# Substitutions in a minibinder against an Amphimedon queenslandica death domain-containing protein

The binder covers a surface of helices and loops on a death domain-containing protein from Amphimedon queenslandica, where nonpolar side chains lie among polar and charged ones. It is a 90-residue minibinder that meets this surface with two helices.

Target sequence: MASSKQARMFPIILDISKLNEIIEILKQYNFSEAKWFEFGLKLGLIHPTLEAIDANHRGNTSHCLMECLSKWLSKAHHPTWQTLASALRKLEAKAVAENIEKTMVDPASQLLQHYSSRISGATLSEESVHLLHTEGLISEETLREVKSCGYTLTDDAMREIYTAVAYDHNKLKSFASILKSTGTVSIANDLMRDCEDIFEAENSTSGFGAHNESSIVAPII

Starting binder sequence: QEEEKDEEEEELLDEALEQAEYTIEELEEKLVELYKKIQDSEDGGDEEKTEKLEEEYRRLLILYLKQQRKYQKLLEELEKRERERRRRRR

Co-folded model of the target and the binder:
């Protein structure tokens, strides 16, 4: 597959490379696979397409859900984490929708997803992998997996890092520093620059036309 | 009185939320269009054009993420004001 080309530019548009991640999140939050048909409708797929999927898998809801999401990721105009969460809310699947909104739509997580094609699969030093665990970016179980995979940033590791930075934005800088020590200096510098732009520096020019909206509501602090 | 002041402040907050939401939607549309241009440029093999478009995409993405952060902070303030109002009314 042409995975390297697709993976250069993201985080706002989802593609087929995210299929397994979406399935795992749905499983984690006990999404009912029996609702796959209604889910496809809420995602914008048309009835004839969903009927064909049903016929192809003879009611195997897991396979139907997988093909439904695959078609959505391949053919939808704007497949984003926000669009996915919105469809889930329309199904009253609030728990999984809230998780996605909180962790995958978060600005730190999306920034990291943008760079994920340049980071995923990287081989790290043993010291750097232990630092990922020490800094709370990955669990002990994931640390063992990464070590068994030749010190490679696995999909499980990346998912845990996305979640960790969503809950603590300072961890994004910790992650960038760890990457810098492993010889991926260009990517680490890019990530650090953008992190500081989003979270530490004020955007002095972007908001002057919308100055009133911030000032009027700013008393929230 | 105090109730009128609270209602006026919440209306301003609601207006700010709507404006931020509209801005986010506009940025999403621009990001989607720009992504398509990048894919077309990659297919055409023009590396210099592709690199310029990718840098433009990154800059627009940063603005988008900043607006989402602003939106999240506005939502937190609205929830905070609603909790305070419920306590005062008992």
């Amino acid at each position: 597959m042409a995975s390297s080309k697709q993976a250069r530019m993201f985080p706002i548009i989802l593609d087929i490379s995210k299929l397994n991640e979406i399935i795992e999140i749905l499983k984690q939050y006990n999404f009912s696979e029996a609702k796959w048909f209604e889910f496809g409708l809420k995602l914008g797929l048309i009835h004839p397409t969903l009927e064909a999927i049903d016929a192809n898998h003879r009611g195997n809801t897991s396979h139907c859900l997988m093909e439904c999401l695959s078609k959505w990721l391949s053919k939808a105009h704007h497949p984003t984490w926000q669009t996915l969460a919105s469809a889930l809310r329309k199904l009253e699947a609030k728990a999984v929708a809230e998780n996605i909104e909180k962790t995958m739509v978060d600005p730190a997580s999306q920034l990291l997803q943008h760079y994920s094609s340049r980071i995923s699969g990287a081989t790290l030093s043993e010291e750097s992998v232990h630092l990922l665990h020490t800094e709370g970016l990955i669990s002990e179980e994931t640390l063992r997996e990464v070590k068994s995979c030749g010190y490679t940033l696995t999909d499980d590791a990346m998912r845990e890092i996305y979640t960790a930075v969503a809950y603590d934005h300072n961890k994004l800088k910790s992650f960038a520093s760890i990457l810098k020590s492993t010889g991926t200096v260009s990517i680490a510098n890019d990530l650090m620059r953008d992190c500081e732009d989003i979270f530490e520096a004020e955007n002095s020019t972007s908001g002057f036309g919308a100055h009133n909206e911030s000032s009027i509501v700013a008393p929230i602090i | 009185q105090e109730e009128e002041k609270d209602e006026e402040e919440e209306e301003l907050l609601d207006e700010a939320l709507e404006q931020a939401e509209y801005t986010i939607e506009e940025l999403e549309e621009k990001l989607v269009e720009l992504y398509k241009k990048i894919q077309d440029s990659e297919d055409g093999g023009d590396e210099e054009k592709t690199e310029k478009l990718e840098e433009e995409y990154r800059r627009l993405l940063i603005l988008y993420l900043k607006q989402q952060r602003k939106y999240q902070k506005l939502l937190e303030e609205l929830e905070k004001r609603e909790r305070e109002r419920r306590r005062r009314r008992r």

All structures and effects described here come from computation, not experiment. Each candidate is made from and compared with the baseline, the best design up to that point.

## 1. A16G/K66S

A16G/K66S weakens predicted affinity for the target. Binder Lys66, on helix 2, rests against target Ile198 and forms a salt bridge with Asp197. Serine loses the bridge and only grazes Ile198. Binder position 16 has no steady contact, but glycine could destabilize helix 1, so either substitution may contribute. The starting design remains the baseline.

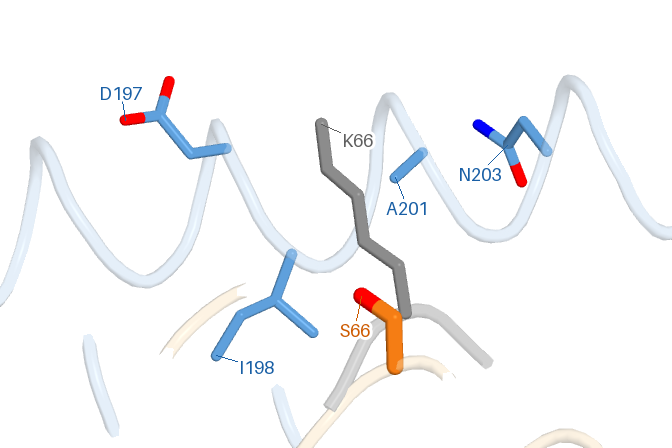
K66S near target Asp197 and Ile198, with the old side chain gray, the new one orange and target residues blue. Dashes in these pictures mark polar contacts in a single prediction; only those that persist from model to model count as bonds in the text.

## 2. K36T/Y57S/L65W/K66I

The K36T/Y57S/L65W/K66I variant's modelled affinity is far lower than the baseline's. Serine gives up binder Tyr57's packing against target Met9 and His114, and Ile66 cannot form the bridge to target Asp197. Binder Trp65 keeps most of leucine's partners but trades target Ile198 for His114 as the pose shifts. The losses cannot be apportioned, and all four substitutions are dropped.

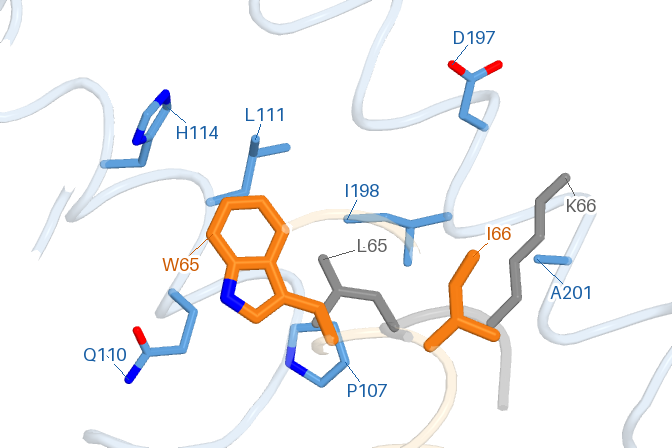
L65W and K66I with target Pro107, Leu111, His114, Asp197 and Ile198.

## 3. A16P/Q19S/Y64D/L65M

With A16P/Q19S/Y64D/L65M included, the binder is predicted to underperform the baseline by a wide margin. It adopts a different pose, in which binder position 64 moves from target Ile12 to Phe10 and binder Met65 leaves target Gln110 and Leu111. Proline may disrupt helix 1, and aspartate probably suits these nonpolar neighbours poorly. The baseline stands.

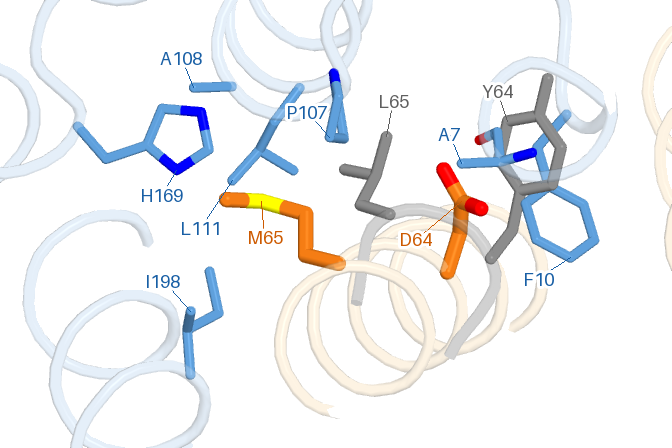
L65M and Y64D with target Phe10, Pro107, His169 and Ile198.

## 4. E28N/Y35F/R58M/E77Q

E28N/Y35F/R58M/E77Q in the binder is expected to lower affinity sharply. Binder Arg58 pairs with target Asp194 despite the nearby positive charge of target Arg193. Neutral methionine loses that pairing and lies against target His114 and Tyr115, while binder position 35 moves from target Met9 to Ile13. The bridge may help hold the pose, although its effect is not isolated. Nothing is carried forward.

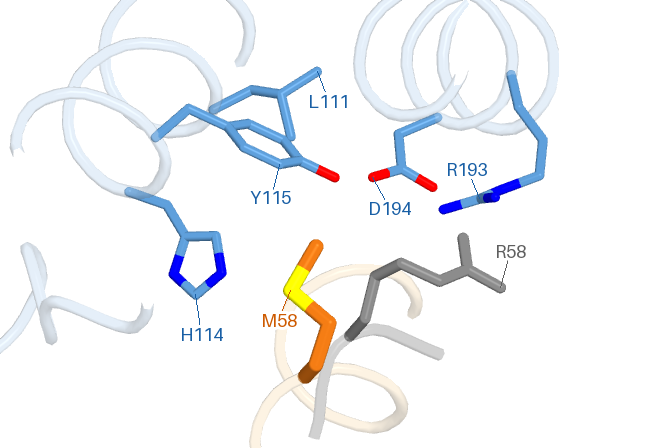
R58M among target His114, Tyr115, Arg193 and Asp194.

## 5. K73R/R81Q

Once K73R/R81Q is introduced, binding is expected to stay about level with the baseline. Binder Arg73 reaches target Glu202, and a shift brings binder Tyr35, Ile38 and Tyr57 against target Phe10. Binder position 81 still has no steady partner. The added contacts bring no clear benefit, and the baseline is unchanged.

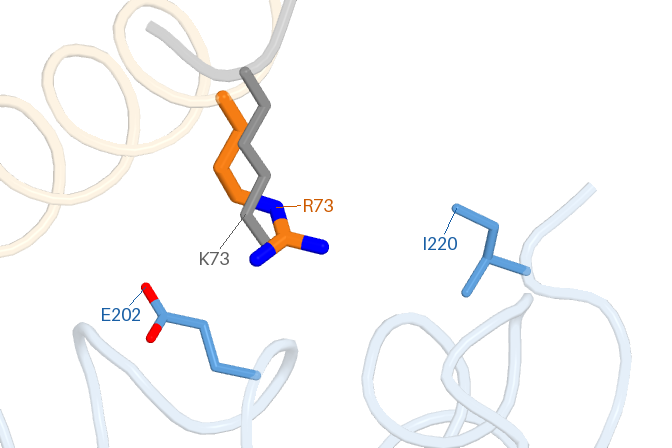
K73R with target Glu202 and Ile220.

## 6. L13M/Y35E/L61Q/E77W

L13M/Y35E/L61Q/E77W greatly weakens predicted affinity. The candidate cannot be placed reliably on the target, so its contacts are unknown. In the baseline, binder Leu13, Tyr35 and Leu61 meet target Val217, Met9 and His114, respectively. Charged or polar side chains at 35 and 61 are plausibly costly to bury. The set is discarded.

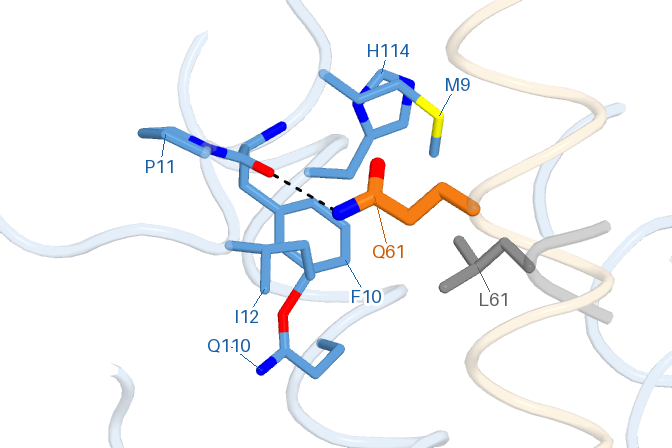
L61Q with target Phe10, Ile12, Gln110 and His114.

## 7. L61F/Y71W

Compared with the baseline, the L61F/Y71W variant has higher computed affinity. On helix 2, binder Phe61 keeps leucine's contact with target His114 and extends to Phe10, Ile12 and Gln110. Binder Trp71 reaches target Glu101 and Val105, where tyrosine has no steady contact. The larger rings probably fill unused space, though neither is tested alone.

The pose also shifts, bringing binder Ile24 to target Gln82 and binder Glu28 into a hydrogen bond with target Thr80. This candidate becomes the baseline.

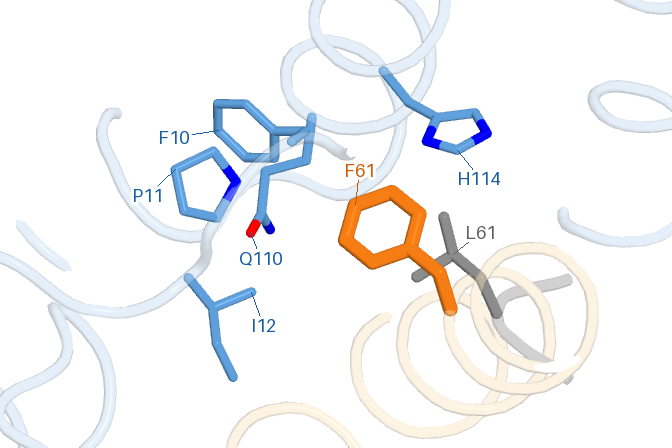
L61F among target Phe10, Ile12, Gln110 and His114.

## 8. E42Y/R59V

With E42Y/R59V present, the binder is predicted to track the baseline closely. Binder position 42 only brushes target Arg8 with either side chain, and position 59 engages nothing consistently before or after. Both appear peripheral, and neither substitution is kept.

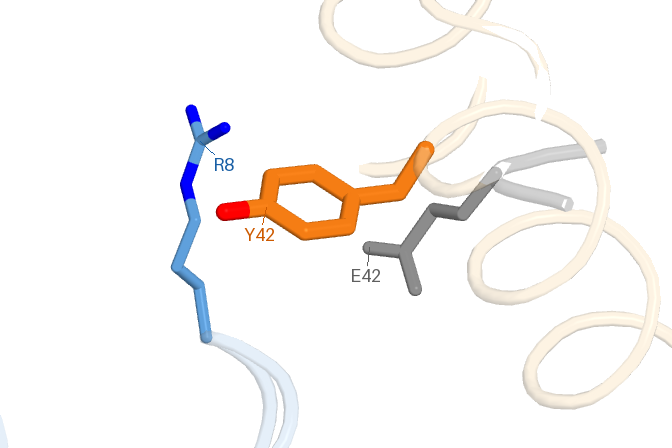
E42Y beside target Arg8.

## 9. F61T/Q68Y

F61T/Q68Y is expected to lower affinity for the target. The small binder Thr61 still touches target Phe10 and Ile12 but no longer reaches Gln110 or His114. Binder Tyr68 exchanges glutamine's hydrogen bonds to target Gln82 and Gln110 for packing against Gln82, Val105 and Pro107. Lost bulk at 61 or an oversized ring at 68 could explain the result. The baseline is retained.

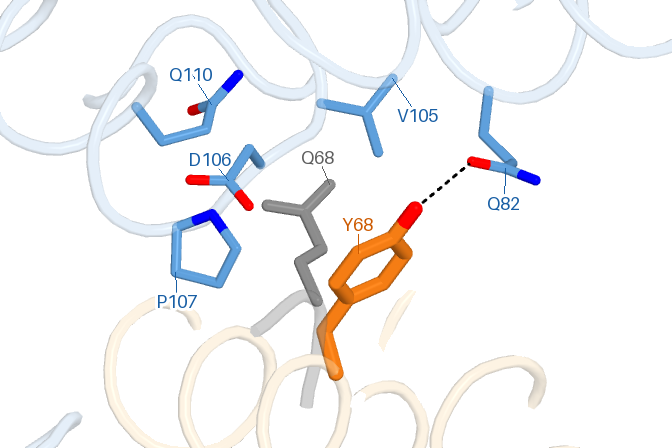
Q68Y with target Gln82, Val105, Pro107 and Gln110.

## 10. Y64L/Q67L

Once Y64L/Q67L is made, binding is expected to fall far below the baseline. Direct contacts explain little, since binder Tyr64 only skims target Ile12, Gln82 and Gln110, Leu64 skims Ile12, and binder position 67 has no steady partner. The cost may lie in a shifted pose, which separates binder Ile24 and Glu28 from target Gln82 and Thr80. Both substitutions are dropped.

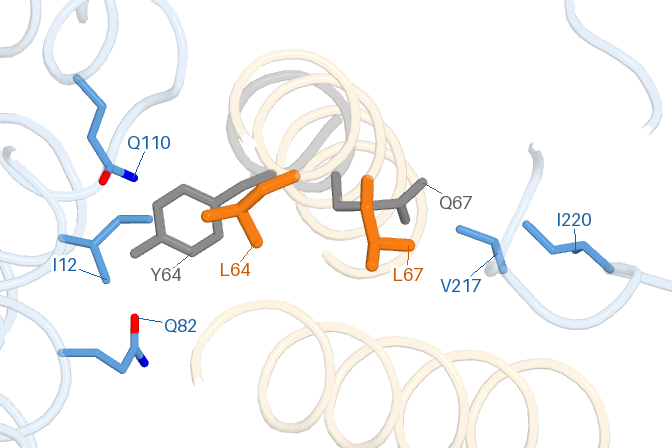
Y64L and Q67L with target Ile12, Gln82 and Gln110.

## 11. E28V/Q68I/L75N/E79D

E28V/Q68I/L75N/E79D improves predicted affinity. Binder Val28 gives up the hydrogen bond to target Thr80 and settles against His78. Binder Ile68 likewise replaces hydrogen bonds with packing, against target Gln82, Val105 and Pro107, a partly nonpolar patch that plausibly suits it.

Farther along helix 2, binder Asn75 meets target Arg89, and binder Asp79 forms salt bridges with target Arg89 and Lys94 while remaining near the like-charged Glu98. Credit belongs to the set, which enters the baseline.

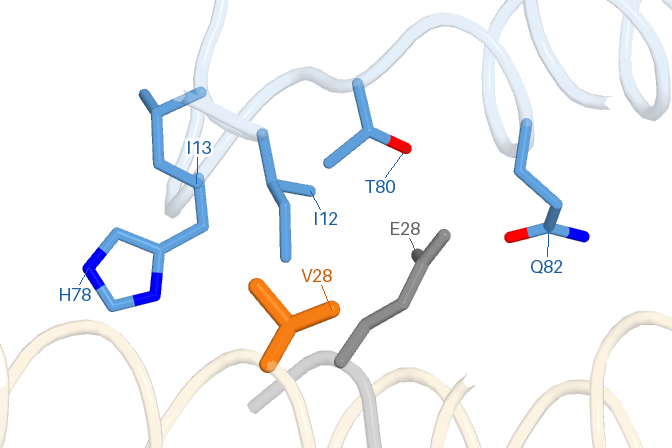
E28V among target Ile12, His78, Thr80 and Gln82.

## 12. F61I/L63Y/I68V/N75D

Modelled affinity of the F61I/L63Y/I68V/N75D variant is much lower than the baseline's. The binder sits differently, with positions 63, 68 and 75 all disengaged, and its Ile61 leaves target Ile12 and His114 for Pro107 and Leu111. Shrinking two packing side chains together may undermine the original fit. The candidate is set aside.

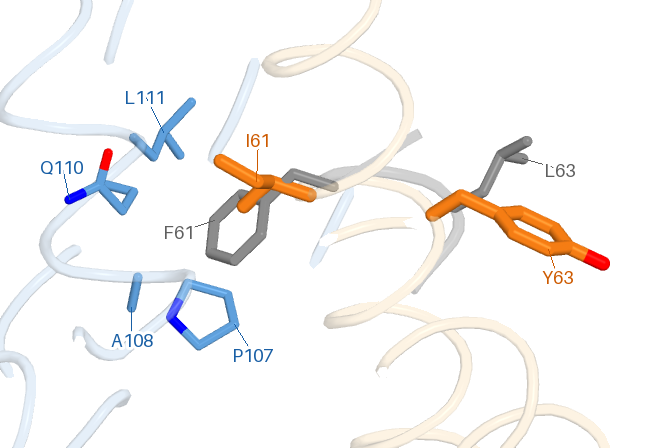
F61I and L63Y near target Pro107, Gln110 and Leu111, with the old binder overlaid on the new pose.

## 13. E42D/E54Q

Carrying E42D/E54Q, the binder is predicted to roughly match the baseline. Binder Gln54 loses the salt bridge to target Arg8, and binder Asp42 loses a glancing contact with target Lys5. This bridge seems dispensable, perhaps because water competes for it. The baseline stays.

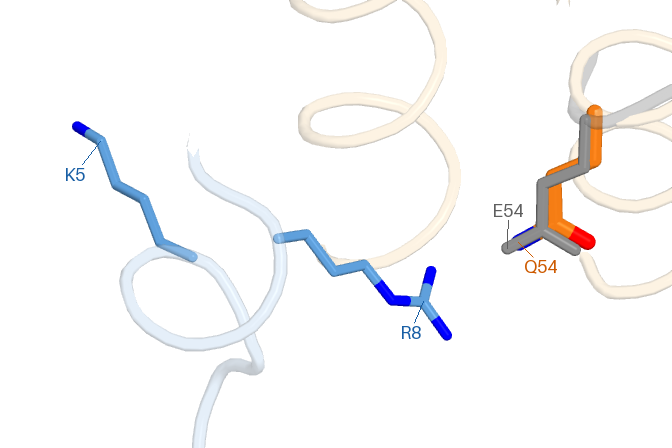
E54Q with target Lys5 and Arg8.

## 14. V28I/L31F/L63M/Y64L

V28I/L31F/L63M/Y64L is expected to leave affinity essentially intact. In a shifted pose, binder Ile28 adds target Ile12, Ile13 and Thr80, and binder Phe31 gains target Met9 and Phe10. Binder Met63 loses target Ile216, while binder Leu64 moves to target Phe10. Y64L also occurs in candidate 10, so its effect may depend on its neighbours. None is adopted.

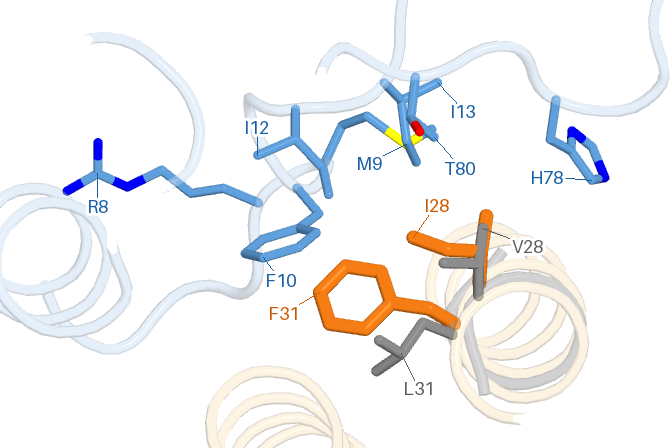
V28I and L31F with target Met9, Phe10, Ile12, Ile13 and His78.

## 15. F61L/L65F

With F61L/L65F in place, binding is expected to stay near the baseline. Binder Leu61 keeps target His114 but loses Ile12 and Gln110, while binder Phe65 retains leucine's partners, target Pro107, Gln110, Leu111 and Ile198. Either the new ring compensates, or Phe61 matters less than its contacts suggest. The baseline holds.

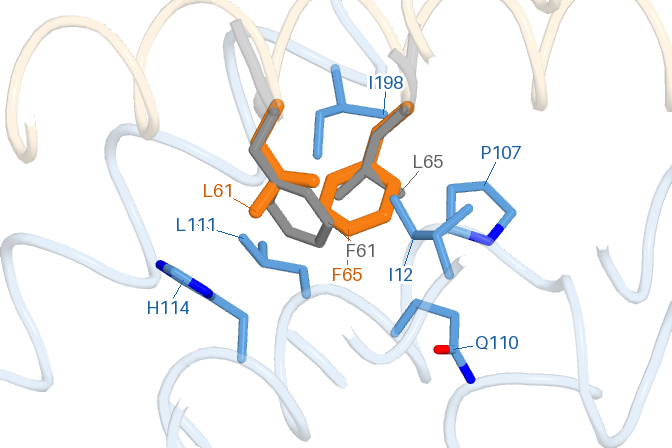
L65F and F61L with target Ile12, Pro107, Leu111, His114 and Ile198.

## 16. E29D/L74M

E29D/L74M leaves predicted affinity about as it is. Binder Asp29 preserves glutamate's hydrogen bonds to target His77 and His78, suggesting that either carboxylate serves. Binder position 74 makes no lasting contact either way. The pair is not retained.

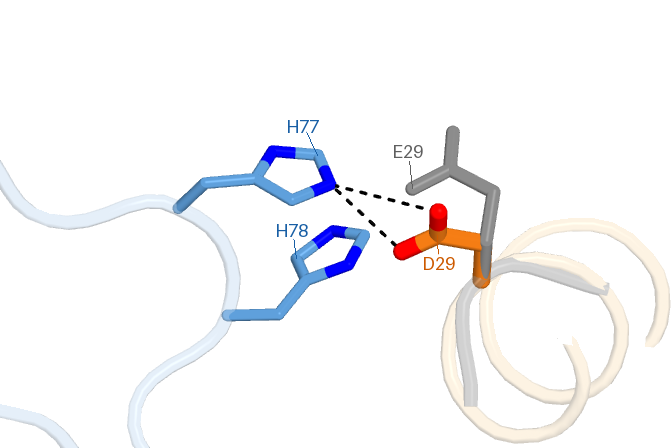
E29D beside target His77 and His78.

## 17. E21R/V28A/E29I/I68V

The E21R/V28A/E29I/I68V variant's computed affinity is lower than the baseline's. Binder Arg21 loses a hydrogen bond to target Ser86 and puts positive charge near Arg89. Binder Ile29 cannot hydrogen-bond to the target histidines, Ala28 withdraws from target His78, and binder Val68 keeps only target Pro107. Repulsion, lost bonds and thinner packing may all contribute, and the baseline is kept.

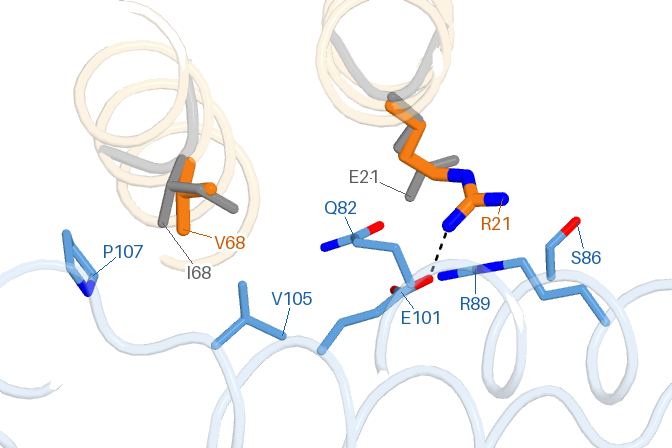
I68V and E21R near target Ser86, Arg89, Val105 and Pro107, with the old binder overlaid on the new pose.

## The best design and what the target favors

Candidate 11 is the best design, carrying E28V/L61F/Q68I/Y71W/L75N/E79D. It is predicted to bind far better than the start, and its interface is modelled with confidence.

Final binder sequence: QEEEKDEEEEELLDEALEQAEYTIEELVEKLVELYKKIQDSEDGGDEEKTEKLEEEYRRLFILYLKQIRKWQKLNEELDKRERERRRRRR

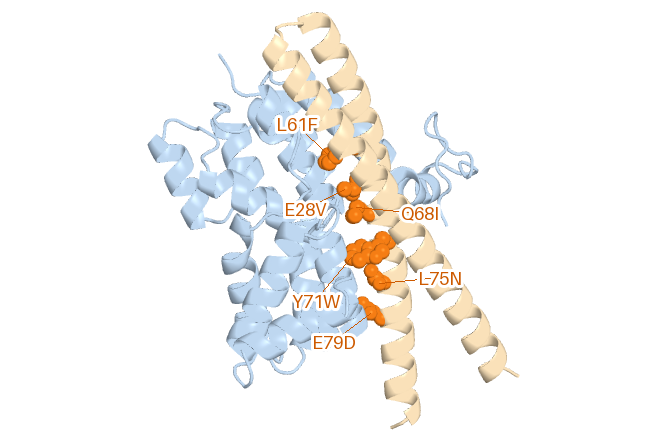
The final complex, with the target pale blue, the binder pale orange and side chains that differ from the start as orange spheres.

The predictions favor substantial nonpolar side chains along binder helix 2: Phe61 against target Ile12 and His114, Leu65 against target Pro107, Leu111 and Ile198, Ile68 against target Val105 and Pro107, and Trp71 against target Gln82, Ser86 and Glu101. Leucine at 61 combined with phenylalanine at 65 does about as well. On helix 1, they favor valine or isoleucine at 28 beside target His78, and Tyr35 beside target Met9.

Around this core, the favored binder pairs Arg58 and Lys66 with target Asp194 and Asp197, and its Asp79 with target Arg89 and Lys94. Its carboxylates at 21 and 29 hydrogen-bond to target Ser86, His77 and His78, while binder positions 42, 54, 59, 73, 74 and 81 tolerate the substitutions tried. Because substitutions come in groups, the features to avoid are inferred: glycine or proline within helix 1, polar side chains at 61, valine at 68, positive charge near target Arg89, and loss of the basic residues at 58 and 66.